The target was the dual-action ribosomal maturation protein DarP from Alteromonadaceae, represented by this sequence: MKNQQPYDDEDDWISKSEIKREADRLKKIGAELVALTNPQLATIEMSPTLREAIALAKRLKDKREAARRHMNYIGKVMRTEDEEAISAGLDKIRNKHIYQAQAQLALEKQRDLLVAEGDAAINQLLEQNPSLERQKLRQLVRQAKKEAEQEKPAKAHQDLAKYLKENA

The starting design was an 87-residue minibinder with this sequence: SGEILRGMKEVVDTLSRLADKYGFTEEEKALIKRFLADPNPIYQLIFVVSYAFVGMEDRGASEEDMAEHEAAVELLDRAAEMYDAEQ

Co-folded model of the target and the binder:
Amino acid sequence: MKNQQPYDDEDDWISKSEIKREADRLKKIGAELVALTNPQLATIEMSPTLREAIALAKRLKDKREAARRHMNYIGKVMRTEDEEAISAGLDKIRNKHIYQAQAQLALEKQRDLLVAEGDAAINQLLEQNPSLERQKLRQLVRQAKKEAEQEKPAKAHQDLAKYLKENA
Amino acid sequence: SGEILRGMKEVVDTLSRLADKYGFTEEEKALIKRFLADPNPIYQLIFVVSYAFVGMEDRGASEEDMAEHEAAVELLDRAAEMYDAEQ
Repeated sequence: MKNQQPYDDEDDWISKSEIKREADRLKKIGAELVALTNPQLATIEMSPTLREAIALAKRLKDKREAARRHMNYIGKVMRTEDEEAISAGLDKIRNKHIYQAQAQLALEKQRDLLVAEGDAAINQLLEQNPSLERQKLRQLVRQAKKEAEQEKPAKAHQDLAKYLKENA
Repeated sequence: SGEILRGMKEVVDTLSRLADKYGFTEEEKALIKRFLADPNPIYQLIFVVSYAFVGMEDRGASEEDMAEHEAAVELLDRAAEMYDAEQ
């Protein structure tokens, strides 16, 4: 609970304000853990008590008041966790996620260039990546170009993106 | 404080009645009792009410019983903040 007298009790106010900021910070880290998938959580070192608390929080996420209350418990449990280990685990997940998103965007841009420019882009790609097969690449691009003319990209666009990803 | 203790008793009484009504096992009840024996009862009670909330929802508890559970535990948020401020 916040102290409402900042001038008369500077040391007490600063101390209580620091306690509240730390509690809010720990709850924010806890909320980030609750948002992770179970496979992601398995990669992070934490106590069995915290794992149980997170699992329960996931069951409460659609129950706003119950979830908010339970986060107070998670914040308390976080006080005794190895925060450095947890933060390192979260950083690994964040970096992997960012890298995967950037790689997917690059593949989508390459696919769209091939669909738009056809053989010119195919020739350039084959010069850069000789392991690709010209006939297969031409077939996939042709099918995706036909889908784009119908304005409903579907299987052929997906097949082309998959081929590019598998041979990146 | 007597108000906090009275509120905690009300939570325990409500939780016990609803756990019995919806057929919590002896193992589940033992887990609840173990957490209530902790020296920091405010936070342990928060865990226990969360555990019971999920258990009752899984058993199809009525909206009225779920609302009664939530109403009984409303003061725990304030109690937890007051406890932290005293540390």

The site was a mostly helical surface of the target, where Leu56, Leu60, Ala66, His70 and Tyr73 lay among charged residues: the acidic Glu52 and the basic Arg59, Lys63, Arg68, Arg69, Lys76 and Arg79. Helix 3 of the binder supplied most of the packing, and acidic residues on helices 3 and 4 formed salt bridges with the basic groups. All structures and binding outcomes described here were predicted computationally, not measured.

## Mutant 1: F35K

Relative to the starting design, F35K gave a far better predicted binder. Phe35, on binder helix 2, had only grazed target Tyr73, whereas Lys35 formed a salt bridge with target Glu52. Binder Arg34 also paired with Glu52, binder Gln44 gained a hydrogen bond to Tyr73, and binder Phe47 reached target Ala53. Binder Tyr43 lost its packing against target Asn72 and Tyr73, and binder Ser50 lost its hydrogen bond to target His70.

Exchanging a little-used aromatic ring for a charge complementary to Glu52 probably outweighed these losses. The mutant became the current lead.

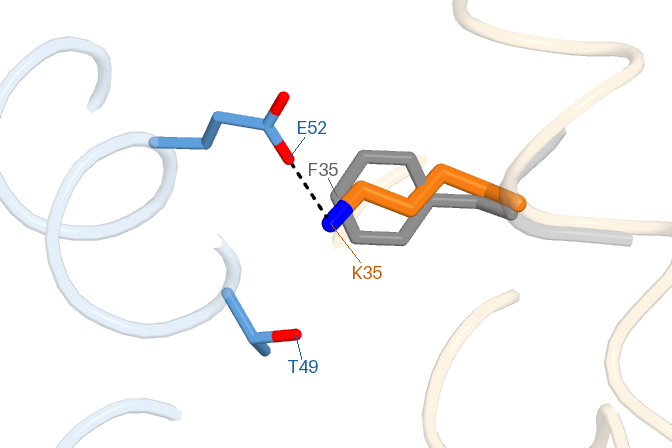
F35K beside target Thr49 and Glu52, with the old binder laid onto the new pose, the old side chain in gray, the new one in orange and target residues in blue. These views use one predicted model apiece and draw its polar contacts as dashes; only those that persist from model to model count as bonds in the text.

## Mutant 2: S50N

With S50N in place, the target was predicted to be engaged about as well as by the current lead. In the lead, Ser50 on binder helix 3 made only marginal contact with target Leu56, Leu60, Ala66 and His70. Asn50 rested against Leu60 and hydrogen-bonded to His70. The larger polar side chain was thus accommodated, but its added contacts brought no clear advantage, and it was not retained.

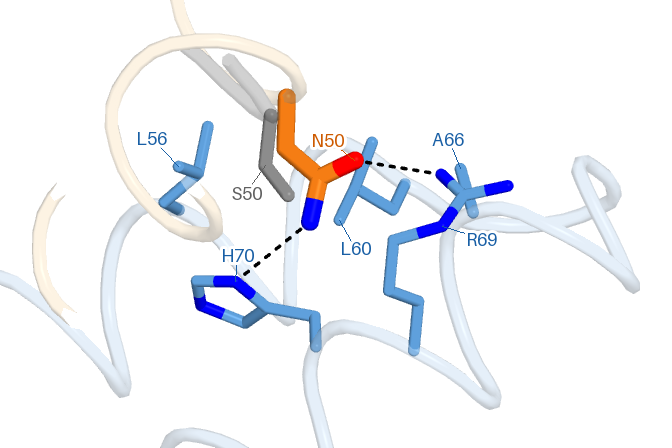
S50N among target Leu56, Leu60, Ala66, Arg69 and His70.

## Mutant 3: K35A

For this binder, K35A hindered predicted binding. Alanine could not maintain the salt bridge from helix 2 to target Glu52 and had no consistent contact with the target. The contacts that binder Arg34, Gln44 and Phe47 had gained with F35K also disappeared.

Binder Ser50 regained its packing and hydrogen bond with target His70, and binder Asp77 paired with target Arg69, but these did not compensate. The result suggested that lysine contributed something of its own beyond the removal of phenylalanine. Lys35 was kept.

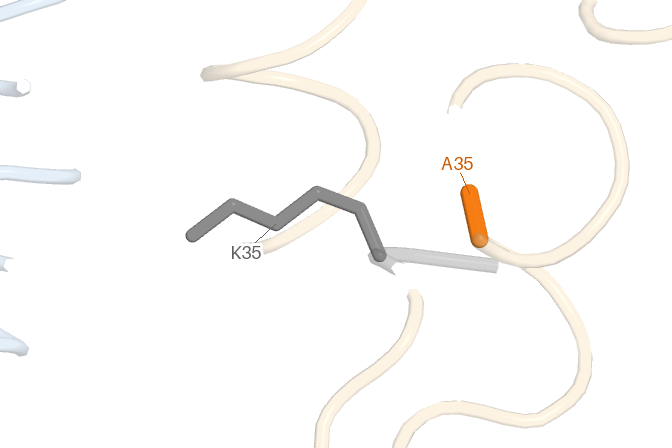
K35A, with the old binder laid onto the new pose and no target residue near enough to be drawn.

## Mutant 4: F47I

All told, the F47I mutant was predicted to bind the target far more weakly than the current lead. Phe47, on binder helix 3, had lain against target Glu52, Ala53, Leu56 and Tyr73. The mutant could not be placed reliably on the target, so its contacts could not be assessed. Isoleucine is hydrophobic but shorter and branched near the backbone, and it plausibly could not cover the surface spanned by a flat aromatic ring. Phe47 was retained.

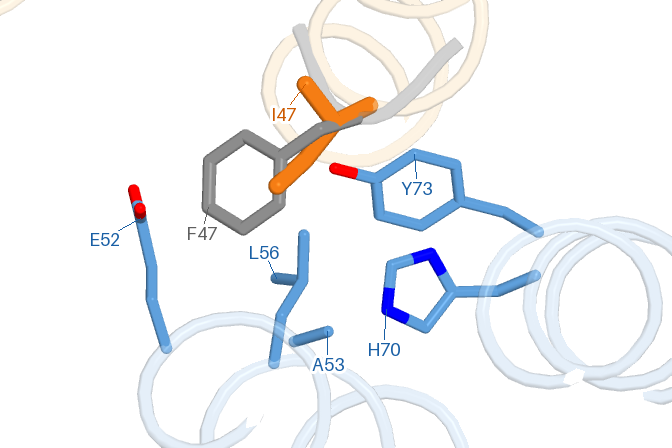
F47I with target Glu52, Ala53, Leu56, His70 and Tyr73.

## Mutant 5: F47R

Following F47R, the binder was expected to hold the target far less tightly than the current lead did. Arg47 formed a salt bridge with target Glu52 and still touched Tyr73, but it gave up the ring's contacts with Ala53 and Leu56, and the binder shifted on the target.

Binder Arg34 and Lys35 lost their salt bridges to Glu52, and binder Gln44 lost its hydrogen bond to Tyr73. New contacts from binder Tyr43 to target Asn72 and from binder Ser50 to target His70 did not make up the difference. Arginine appeared to sacrifice hydrophobic packing while competing for an acidic group that already had partners. The lead was unchanged.

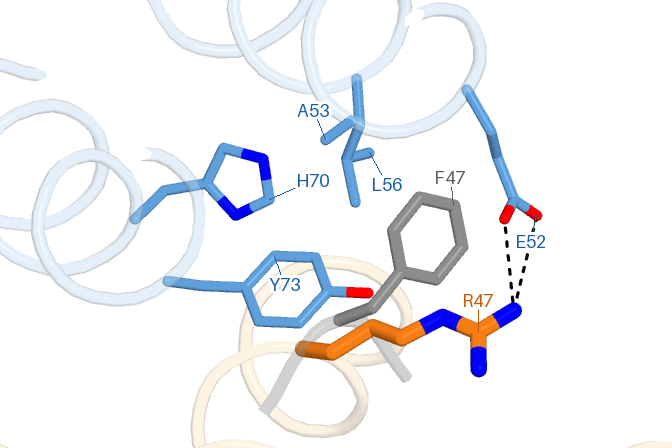
F47R with target Glu52, Ala53, Leu56, His70 and Tyr73.

## Mutant 6: S50L

Relative to the current lead, S50L gave a far poorer predicted binder. Where serine had only brushed the surface, Leu50 packed against target Ala66 and His70. Its helix 3 neighbours lost contacts, however: Ile46 parted from target Tyr73, and Val54 from target Leu56. Binder Tyr43 gained contact with Tyr73, and binder Asp77 gained packing and a salt bridge with target Arg69.

A branched, nonpolar side chain with no means of hydrogen-bonding to His70 may have fitted poorly here and disturbed the packing on either side. Ser50 stayed in the lead.

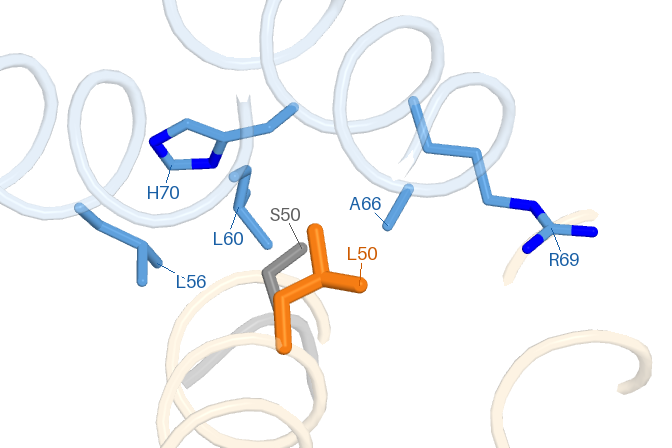
S50L among target Leu56, Leu60, Ala66, Arg69 and His70.

## Mutant 7: I46M

With I46M in place, the target was predicted to be engaged better than by the current lead. Ile46, on binder helix 3, had contacted target Tyr73, while Met46 extended across Asn72, Tyr73 and Lys76. One helical turn away, binder Ser50 recovered its packing and hydrogen bond with target His70.

The longer, unbranched and more flexible methionine probably followed the target surface more closely and let helix 3 settle against it. F35K+I46M became the current lead.

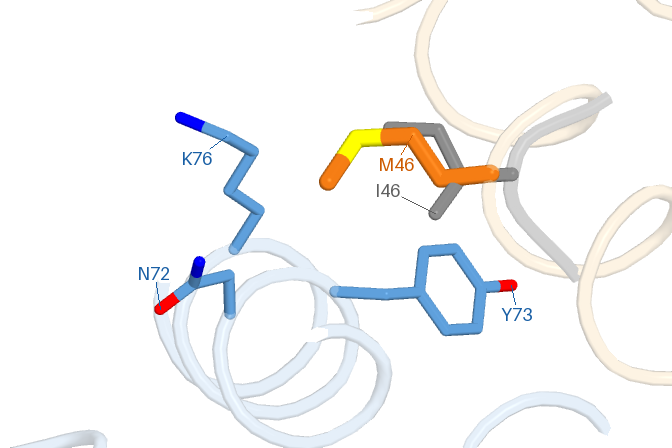
I46M beside target Asn72, Tyr73 and Lys76.

## Mutant 8: Y43T

For this binder, Y43T was computed to be binding-neutral. Tyr43, on binder helix 3, had leaned on target Lys76, and the smaller Thr43 touched both Lys76 and Tyr73. Binder Gln44 gained packing against Tyr73, while binder Asp84 lost a salt bridge with Lys76. These changes may have offset one another, and the aromatic ring seemed dispensable in this background. The substitution was not carried forward.

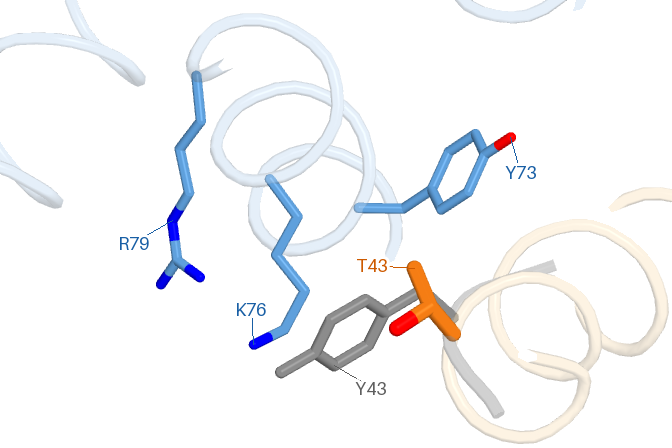
Y43T near target Tyr73, Lys76 and Arg79.

## Mutant 9: E57H

All told, the E57H mutant showed about the same predicted binding as the current lead. Glu57, on binder helix 3, had both packed against target Lys63 and formed a salt bridge with it. His57 preserved only the packing. Pairing with this loop lysine apparently added little, as is common for salt bridges that must compete with water. Glu57 remained in place.

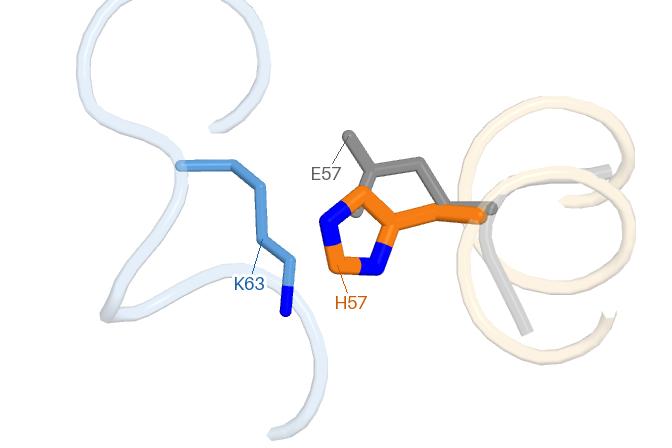
E57H beside target Lys63.

## Mutant 10: V73R

Following V73R, the binder was expected to hold the target about as tightly as the current lead did. Val73, on binder helix 4, had rested against target Arg69. Arg73 maintained that contact but brought like charges close together, and binder Met46 lost its contact with target Asn72. The absence of a clear penalty may have reflected the freedom of long side chains to keep their charged ends solvated. The lead did not change.

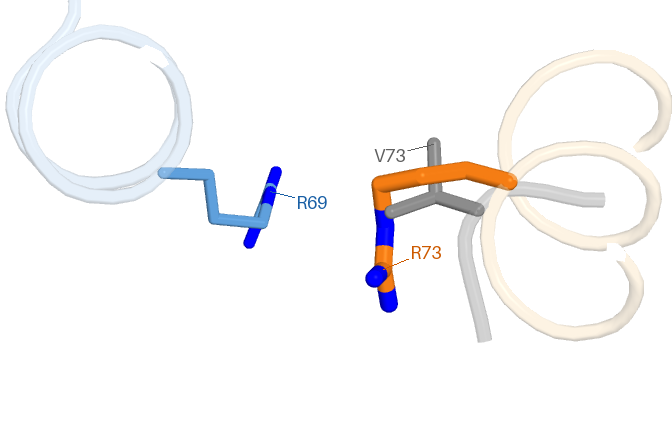
V73R beside target Arg69.

## Mutant 11: S50H

Relative to the current lead, S50H gave a roughly equivalent predicted binder. Ser50 had contacted target Leu56 and His70 and hydrogen-bonded to the latter. His50 kept the packing and hydrogen bond with His70 and exchanged Leu56 for target Arg69, while binder Met46 lost contact with target Asn72.

Because histidine and asparagine were both tolerated, size alone was unlikely to explain the leucine result. Polarity and the capacity to hydrogen-bond to His70 fitted the series better. Ser50 was kept.

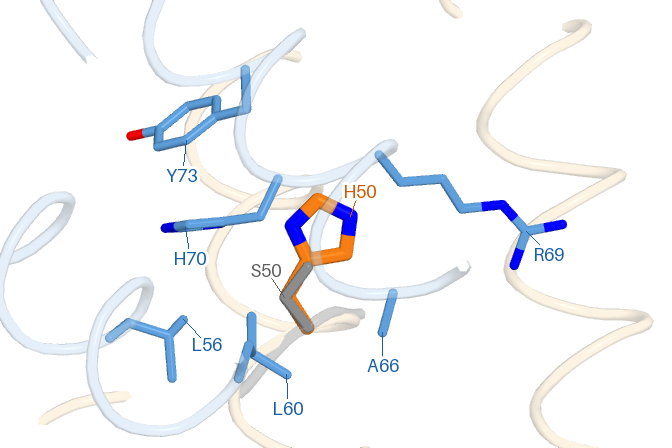
S50H among target Leu56, Leu60, Ala66, Arg69, His70 and Tyr73.

## Mutant 12: V73A

With V73A in place, modelled engagement of the target was better than with the current lead. Although smaller than valine, Ala73 on binder helix 4 still touched target Arg69. Binder Asp77, one turn along, gained a salt bridge with that arginine, and binder Tyr43 gained a hydrogen bond to target Arg79. The salt bridge between binder Arg34 and target Glu52 was lost.

Alanine may have left Arg69 more room to reach Asp77 than either valine or arginine did, and its strong helical preference may also have helped. F35K+I46M+V73A became the current lead.

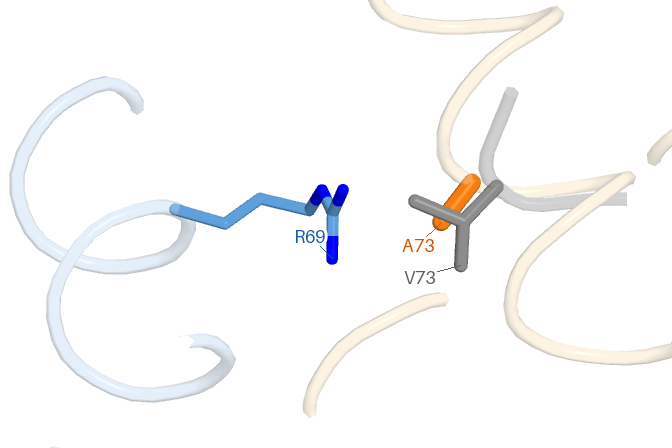
V73A beside target Arg69.

## Mutant 13: A79L

For this binder, A79L neither helped nor hindered predicted binding appreciably. Position 79 lay on binder helix 4 and made no persistent contact with the target as either alanine or leucine. The extra hydrophobic surface presumably had nothing on the target to pack against, and the substitution was not retained.

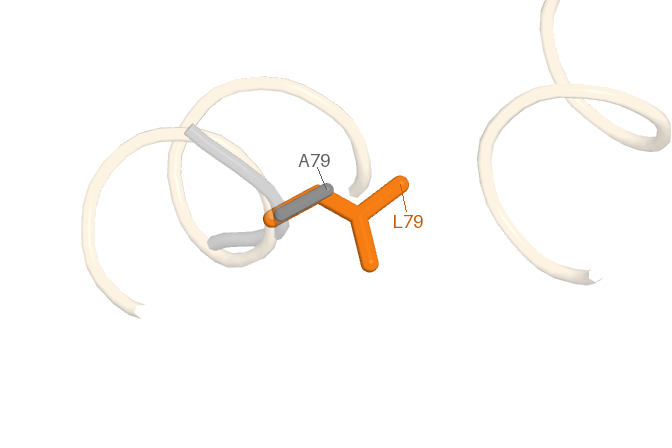
A79L, with no target residue near enough to be drawn.

## Mutant 14: F47Y

All told, the F47Y mutant was predicted to bind the target much as the current lead did. Tyr47 reproduced the contacts of phenylalanine with target Glu52, Ala53, Leu56 and Tyr73. Set against the large losses with isoleucine and arginine, this pointed to the aromatic ring as the important feature, with the added hydroxyl making little difference. Phe47 stayed in the lead.

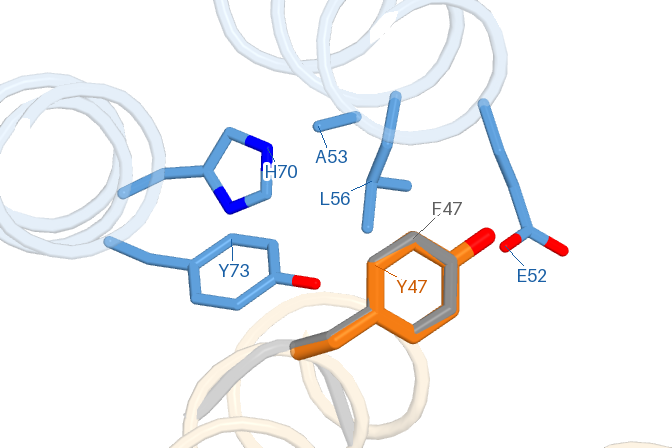
F47Y with target Glu52, Ala53, Leu56, His70 and Tyr73.

## Mutant 15: K35R

Following K35R, the binder was expected to bind about as tightly as the current lead. Like lysine, Arg35 formed a salt bridge with target Glu52. It also hydrogen-bonded to target Tyr73, while binder Phe47 lost contact with target Ala53. Positive charge within reach of Glu52 appeared to matter more than which basic residue supplied it. Lys35 was retained.

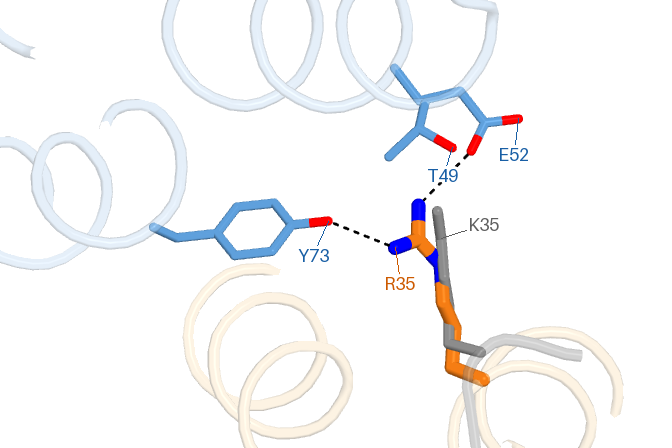
K35R near target Thr49, Glu52 and Tyr73.

## Final design

The best design overall was F35K+I46M+V73A, which was predicted to bind far better than the starting design and had a confidently modelled interface. Its sequence was: SGEILRGMKEVVDTLSRLADKYGFTEEEKALIKRKLADPNPIYQLMFVVSYAFVGMEDRGASEEDMAEHEAAAELLDRAAEMYDAEQ

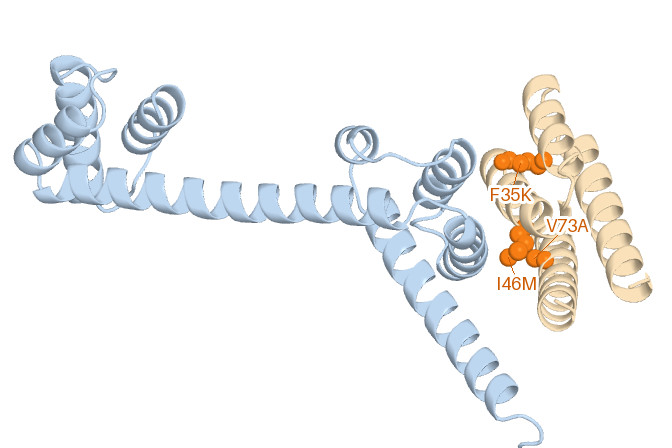
The whole final complex, with the target in pale blue, the binder in pale orange and the side chains from F35K+I46M+V73A as orange spheres.

## Preferences of the site

The predictions favored a binder that laid helix 3 across the target's hydrophobic patch, anchored by phenylalanine or tyrosine at position 47. Methionine was preferred to isoleucine at binder position 46, against target Tyr73 and Lys76. Binder position 50 suited a polar residue able to hydrogen-bond to target His70, whether serine, asparagine or histidine. Binder Tyr51, Phe53 and Val54 completed the packing, although they were not varied.

Around this core, the predictions favored lysine or arginine at binder position 35, opposite target Glu52, and a small alanine at binder position 73, beside target Arg69. Acidic binder residues met the basic parts of the site, with Asp58 pairing with target Arg59, Glu70 and Asp77 with Arg69, and Asp84 with Lys76 and Arg79, but these were not tested individually. The substitutions tried at binder positions 43, 57 and 79 made little difference.

The choices to avoid, by these predictions, were a non-aromatic residue such as isoleucine or arginine at binder position 47, leucine at position 50, and an uncharged residue such as phenylalanine or alanine at position 35.